Editing a minibinder against a hemerythrin-like protein

The target is a hemerythrin-like domain-containing protein from Alphaproteobacteria.

Target sequence: MVELSKTFELECETLDRDHQRLVEMVNDIVALLDDPACINCEEKVYEFINFAKGHFSREEQLLAKSGYPNVGKHKEHHRQLDKKMEHLVEFAGMVGVNEIARESLKKELVFFVMDDIITNDLDFKEFVSDQHP

Starting binder sequence: SNFSFYSKDPAEVYREYAKEIAKKILEDVKKGKASKRELKLYGLITLNYAEDYPKFKKEAEEYRELYEKGKISLKEAEKMLIKILESFLKYLN

Modelled complex:
């Protein structure tokens, strides 16, 4: 189970709320995959991906207004993550028939949310903190 | 400023996952009974874990291109994937 400490807070209400929701969604999927009776989680993975894309869009809008100098690099990071999200869907399609796919999906979801999204967003914290007090 | 659920460096955690998963794939492929779908899946997983290692990323991409376009047989795919993963595990260790 993933839990966020205060050290991950951006002090931006909109983005911090998104991060909590993303963590909730990953924890729900991991809990499903820990149940050996679970043979399908594709719908939950699509829901997670759709929310993540919405988060990326809100984030990019805030960064464009903030004066953050590396907005272009951050947008490029989000585009690279599109490929990773496609791969998560492919893993989800094999969960019912392959244990390596099941184990890989659990690990990749946790790494994706914590490293590729939440920790990466800390780079712009000073540009978005107190933006929506 | 420590991550409360990450007790280890994220890069170290990902490397440990890569070693663990590569060993499982290798074991399964060596049995000679992996399905067509599984050999496609294993190429994708290998690419994901090799992403930060240019040599192995390139090899995984070549494997996926050849296998998904039907340019190598199932047995050729097994041999190619075994070679990539044995090399990768040796590098990671």
């Amino acid at each position: 189970m993933v839990e966020l400490s205060k050290t991950f807070e951006l002090e931006c209400e909109t983005l911090d709320r998104d991060h909590q929701r993303l963590v909730e969604m990953v924890n729900d999927i991991v809990a499903l995959l820990d149940d050996p009776a679970c043979i399908n989680c594709e719908e939950k993975v699509y829901e997670f991906i759709n929310f993540a894309k919405g988060h990326f869009s809100r984030e990019e809008q805030l960064l464009a207004k903030s004066g953050y100098p590396n907005v272009g690099k951050h947008k490029e990071h989000h585009r690279q993550l599109d490929k990773k999200m496609e791969h998560l869907v492919e893993f989800a399609g094999m969960v019912g028939v392959n244990e390596i796919a099941r184990e890989s999906l659990k690990k990749e979801l946790v790494f994706f949310v914590m490293d590729d999204i939440i920790t990466n967003d800390l780079d712009f914290k000073e540009f978005v903190s107190d933006q929506h007090p | 400023s420590n991550f409360s659920f990450y007790s280890k460096d994220p890069a170290e955690v990902y490397r440990e996952y890569a070693k663990e998963i590569a060993k499982k794939i290798l074991e399964d492929v060596k049995k000679g009974k992996a399905s067509k779908r599984e050999l496609k899946l294993y190429g994708l997983i290998t690419l994901n874990y090799a992403e930060d290692y240019p040599k192995f990323k390139k090899e995984a991409e070549e494997y996926r291109e050849l296998y998904e376009k039907g340019k190598i047989s199932l047995k050729e795919a097994e041999k190619m994937l075994i070679k990539i993963l044995e090399s990768f595990l040796k590098y990671l260790n």

All structures and binding outcomes here are model predictions, and none has been measured.

Following P10V, in the binder's first helix, the complex shows essentially unchanged predicted binding. The proline only grazes target F111 and D115, whereas valine rests against both, and a salt bridge appears elsewhere between binder E51 and target K84. These extra contacts bring no clear benefit, so the starting sequence remains the working design.

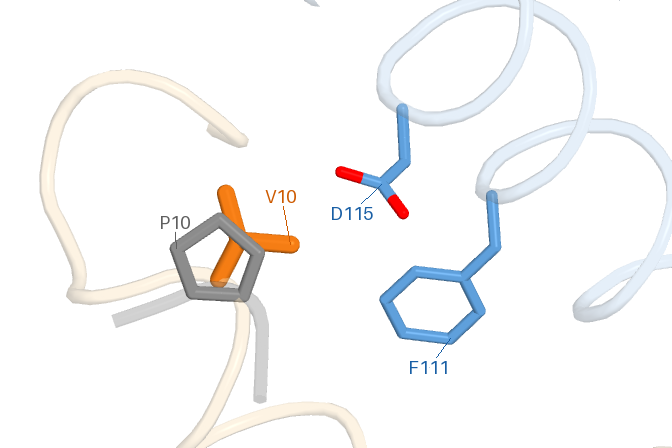
P10V beside target F111 and D115, with the old side chain in gray, the new one in orange and target residues in blue. Dashes in these pictures mark polar contacts in a single prediction; the text goes by what most predictions agree on, which may be fewer bonds.

The sequence containing F5Y is predicted to bind about as tightly as the working design. In the binder's opening loop, either ring lies against target M114, and the tyrosine hydroxyl adds a hydrogen bond to target D115. Such a bond may do little more than replace one with water. The edit is not kept.

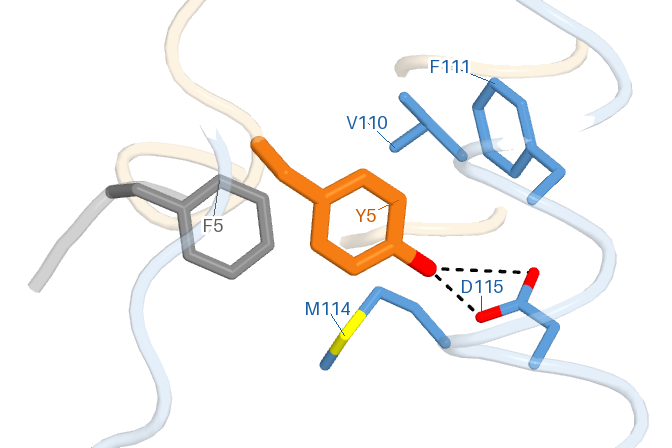
F5Y with target V110, F111, M114 and D115, the old binder laid onto the new pose.

Versus the working design, the N48T variant is predicted to be the stronger binder. The asparagine, in the binder's second helix, hydrogen-bonds to target H87. Threonine gives up that bond in this model and sits against target F91 and E108. Its methyl group may suit this partly nonpolar surface better than an amide does. N48T enters the working design.

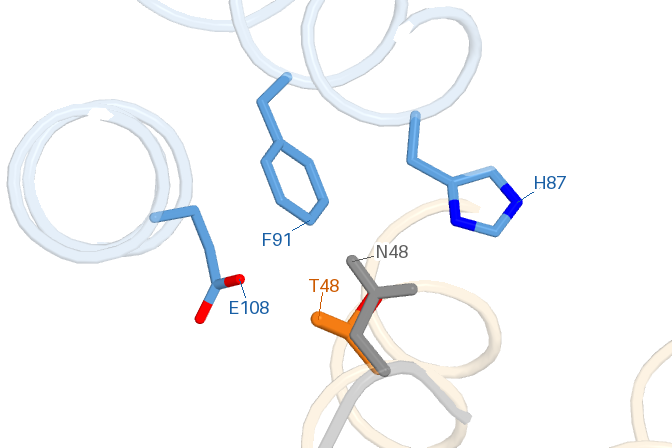
N48T with target H87, F91 and E108.

Benchmarked against the working design, F3Y+L47E ranks higher for predicted binding. Neither original residue has a lasting contact with the target. Now Y3, in the opening loop, meets target V110, and E47, in the second helix, lies against target H87. Binder T48 gains a hydrogen bond to H87, and binder Y49 gains one to the backbone of target S104.

There are apparent costs too, as binder L44 leaves target F91 and binder R64 comes near the like-charged target K83. The added contacts seem to outweigh these, although the gain cannot be assigned to either edit alone. Both are carried forward.

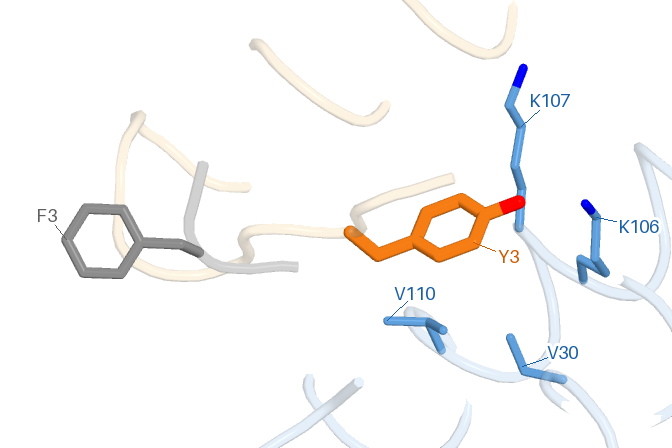
F3Y with target V30, K106, K107 and V110, the old binder laid onto the new pose.

Following Y3E+Y42E, the complex shows severely impaired predicted binding. In the working design, Y3 touches target V110, while Y42, in the second helix, hydrogen-bonds to target N98 and covers target I100. The variant cannot be placed reliably on the target, so its contacts are unknown. Putting charges where rings met nonpolar side chains is plausibly costly, but either edit could be responsible. Both tyrosines stay.

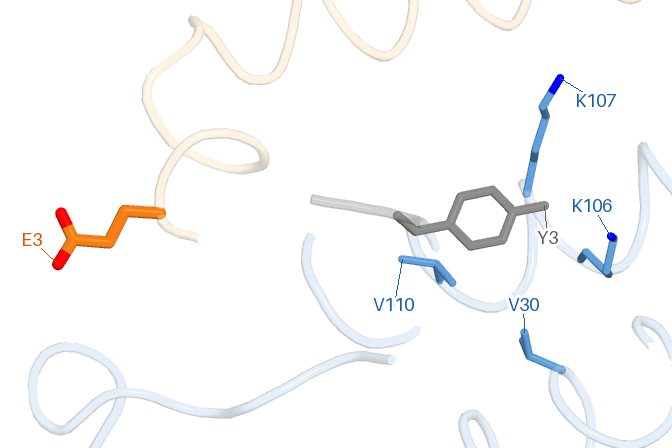
Y3E with target V30, K106, K107 and V110, the variant laid onto the earlier design's pose.

The sequence containing K24M is predicted to bind far more loosely. The lysine, in the first helix, does two jobs: its carbon chain lies along target I100 and E103, and its charged tip forms a salt bridge with E103. Methionine offers a similar chain without the charge, and no dependable pose emerges. The charge pairing therefore seems important, and the working design keeps K24.

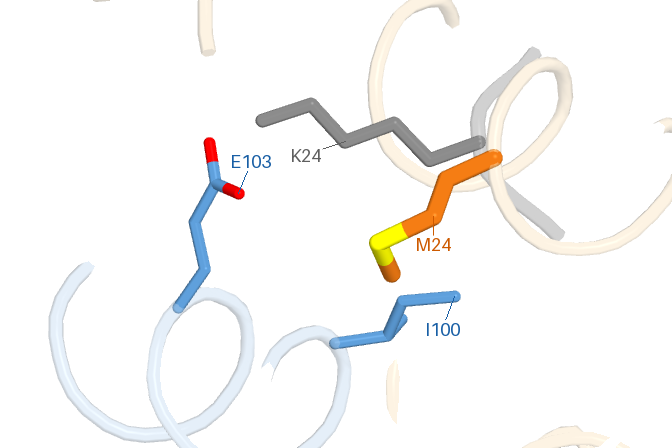
K24M with target I100 and E103, the variant laid onto the earlier design's pose.

Versus the working design, the Y14G variant is predicted to be the weaker binder. This first-helix tyrosine hydrogen-bonds to target E108 and presses against both E108 and F111. Glycine leaves only a faint contact with F111. Losing the ring and hydroxyl is a likely explanation, and glycine's flexibility may also loosen the helix. Y14 stays.

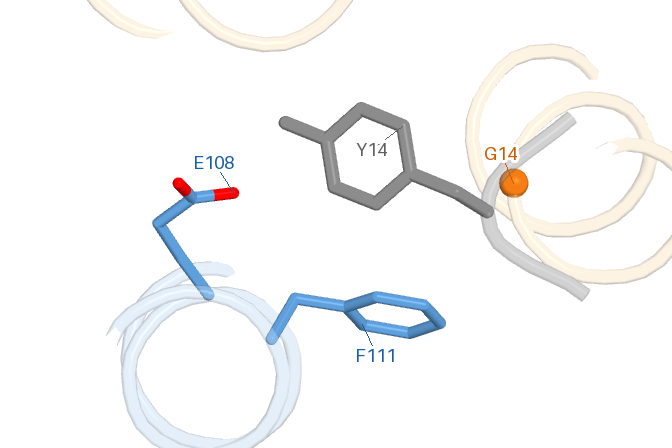
Y14G with target E108 and F111.

Benchmarked against the working design, V13I+E38D ranks far lower for predicted binding. Position 13, in the first helix, still touches target F111, and position 38, in the second, still hydrogen-bonds to target N98. Elsewhere, binder R37 loses its hydrogen bond to the backbone of target G93, while binder I21 and L44 pick up contacts with target K107 and F91, respectively. These modest changes do not explain so large a drop or show which edit causes it. Neither is kept.

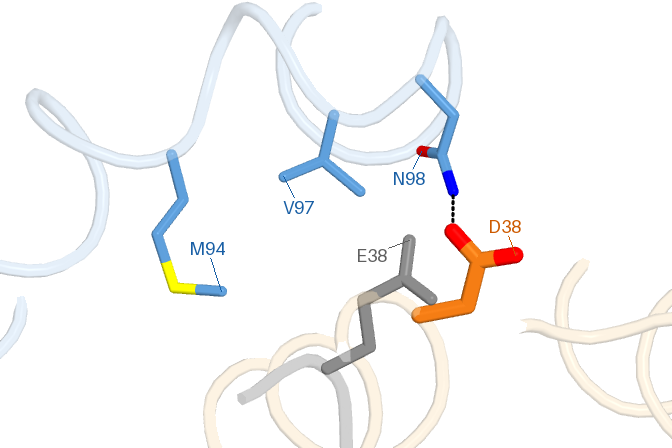
E38D with target M94, V97 and N98.

Following Y49L, in the second helix, the complex shows improved predicted binding. The tyrosine lies against target S104 and hydrogen-bonds to its backbone, whereas leucine merely brushes target E108. Meanwhile, binder Y17 gains a hydrogen bond and close contact with E108. The salt bridge from binder E20 to target K107 disappears, as do the contacts of binder I45 with target I100 and binder T48 with target F91.

One reading is that the smaller residue lets Y17 settle against E108, so that the benefit comes through a neighbor. Y49L joins the working design.

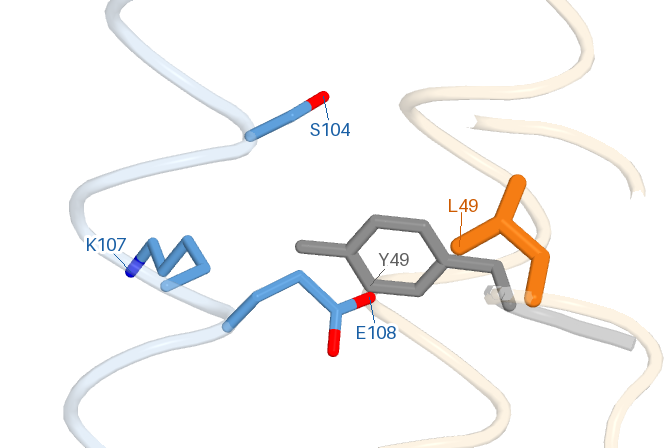
Y49L with target S104, K107 and E108.

The sequence containing D28E is predicted to bind with much the same tightness. Aspartate, in the first helix, hardly reaches target I100, and the longer glutamate makes fuller contact. Binder K24, I25 and Y42 are already close to I100, so more coverage from a charged residue may add little. The working design is unchanged.

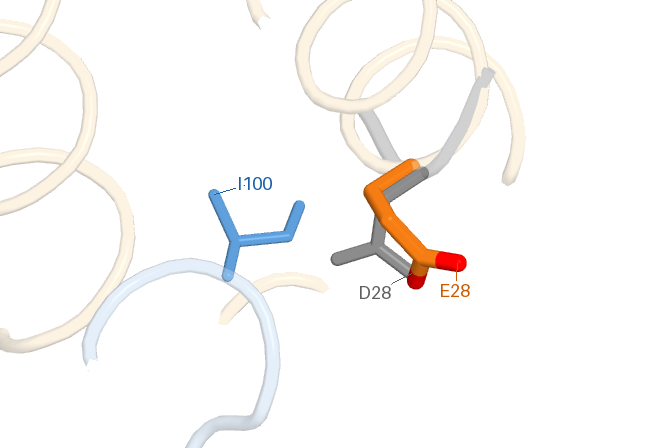
D28E with target I100.

Versus the working design, the Y3A variant is predicted to be an equally good binder. The tyrosine by now touches target V110 and F111, and alanine keeps neither contact. Binder K24 also lies less closely against target E103. The ring thus looks dispensable here, which hints that L47E and Y42E mattered more in their respective pairs, though neither is tested alone. With no gain from the edit, Y3 stays.

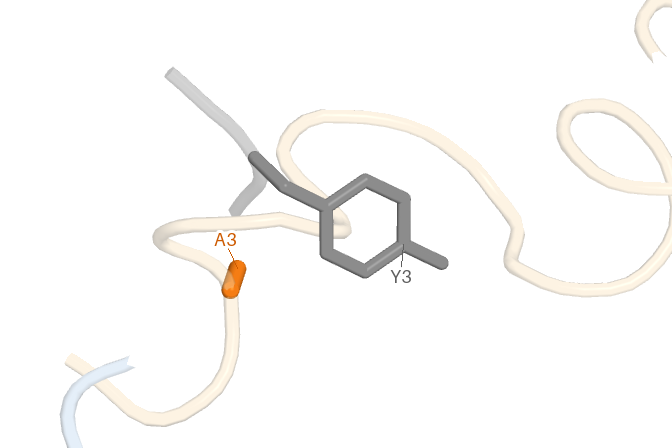
Y3A, with the old binder laid onto the new pose and no target residue close enough to be drawn.

Benchmarked against the working design, F5R+L44V ranks about equally for predicted binding. Arginine gives up the loop's contact between position 5 and target M114. In the second helix, valine keeps the leucine's contacts with target H87 and E90 and adds target F91, which binder T48 also regains. A loss and a gain may be cancelling, or both edits may be minor. Neither is carried forward.

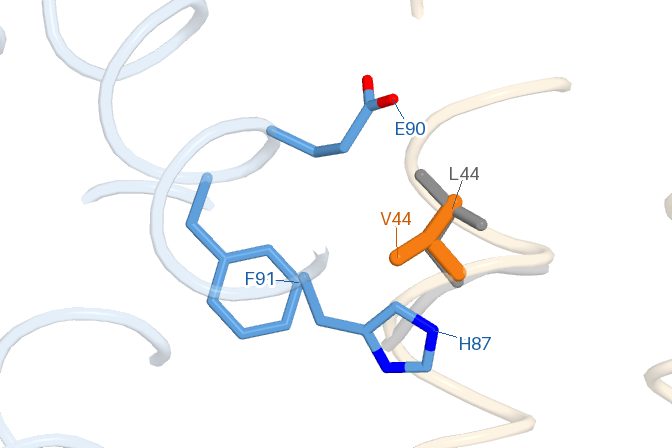
L44V with target H87, E90 and F91.

Following Y17R+I45G, the complex shows greatly impaired predicted binding. Y17, in the first helix, spans target K107, E108 and F111 and hydrogen-bonds to E108. Arginine keeps only the K107 contact, bringing like charges together. I45, in the second helix, rests on target F91 and S104, while glycine scarcely touches F91.

The binder also shifts on the target, and binder Y14 loses its hold on E108. Charge repulsion and lost nonpolar bulk could both contribute, and this variant cannot separate them. Both edits are dropped.

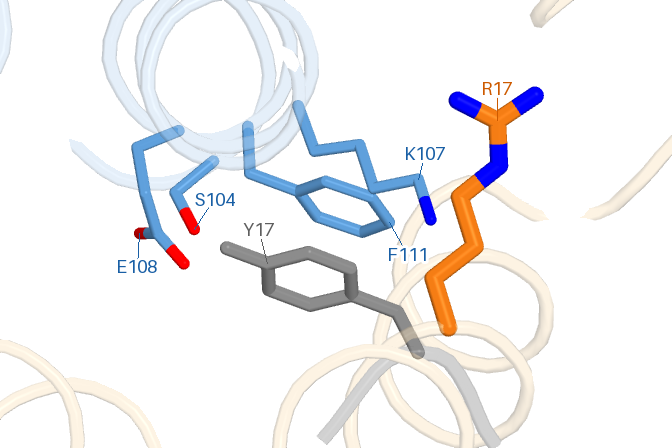
Y17R with target S104, K107, E108 and F111.

The sequence containing P10L is predicted to bind about as tightly as the working design. Leucine reaches target F111, M114 and D115, where proline only skims F111 and D115, while binder K24 eases away from target E103. As with valine earlier, filling this space seems to earn little. P10 stays.

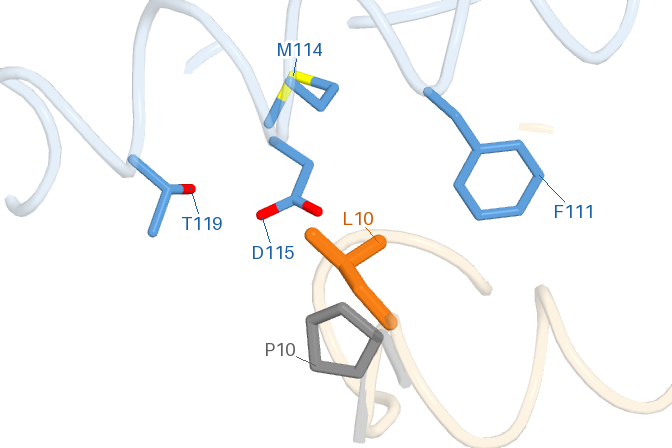
P10L with target F111, M114, D115 and T119.

Versus the working design, the K40F variant is predicted to bind about equally well. The lysine, in the second helix, has only a slight contact with target E90, and phenylalanine finds no lasting partner. Binder K24 again lies less closely against target E103. Position 40 probably sits too far toward the edge for a ring to help, and the edit is not kept.

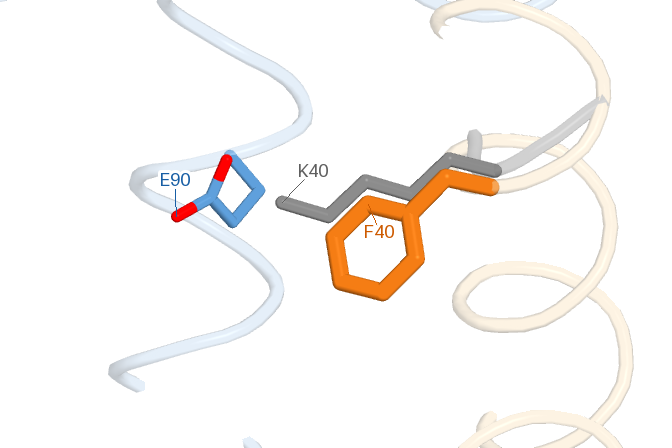
K40F with target E90.

Benchmarked against the working design, I45A ranks lower for predicted binding. Isoleucine contacts target F91 and S104, but alanine reaches only F91. Because alanine suits helices well, the loss more likely reflects an unfilled space than a weakened helix. It also suggests that removing I45 contributed to the drop with Y17R+I45G. I45 stays.

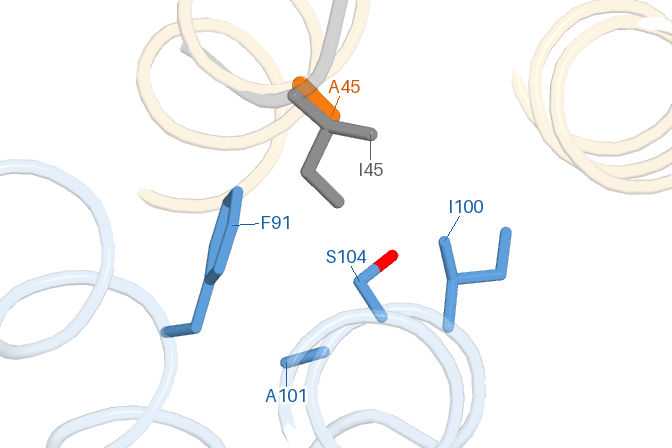
I45A with target F91, I100, A101 and S104.

The best design overall carries F3Y+L47E+N48T+Y49L. It is predicted to bind far better than the starting sequence, and its interface is modelled with confidence.

Final binder sequence: SNYSFYSKDPAEVYREYAKEIAKKILEDVKKGKASKRELKLYGLITETLAEDYPKFKKEAEEYRELYEKGKISLKEAEKMLIKILESFLKYLN

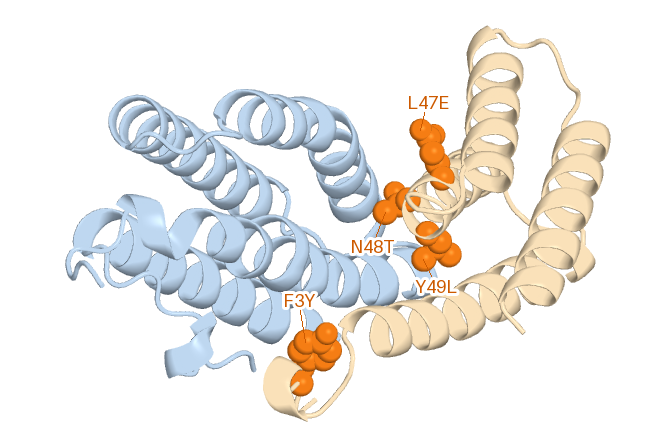
The whole final complex, with the target in pale blue, the binder in pale orange and the side chains that differ from the start as orange spheres.

The predictions favor a binder that covers the target's nonpolar side chains and pairs with the polar groups between them. In the binder's first helix, that means tyrosines at 14 and 17, whose rings meet target F111 and whose hydroxyls can bond to target E108. It also means lysine at 24, lying along target I100 with its charge paired to target E103.

In the second helix, the predictions favor a bulky nonpolar residue at 45 against target F91 and S104, a small threonine at 48 near target H87 and E108, and leucine over tyrosine at 49. Binder E47 beside target H87 and binder Y42 at target N98 and I100 are worth keeping, although their support comes from paired edits. Binder L41 also sits in the interface, against target F91, M94, N98 and A101, but is never varied.

The edits to avoid are those that remove the charge at 24 or strip the side chains at 14 or 45. Arginine at 17 beside target K107, glutamate at 42 and the conservative-looking V13I+E38D all call for caution, though individual blame is uncertain. Binder positions 3, 5, 10, 28, 40 and 44 accept some substitutions with little predicted effect, so an extra contact there is not in itself a reason to expect tighter binding.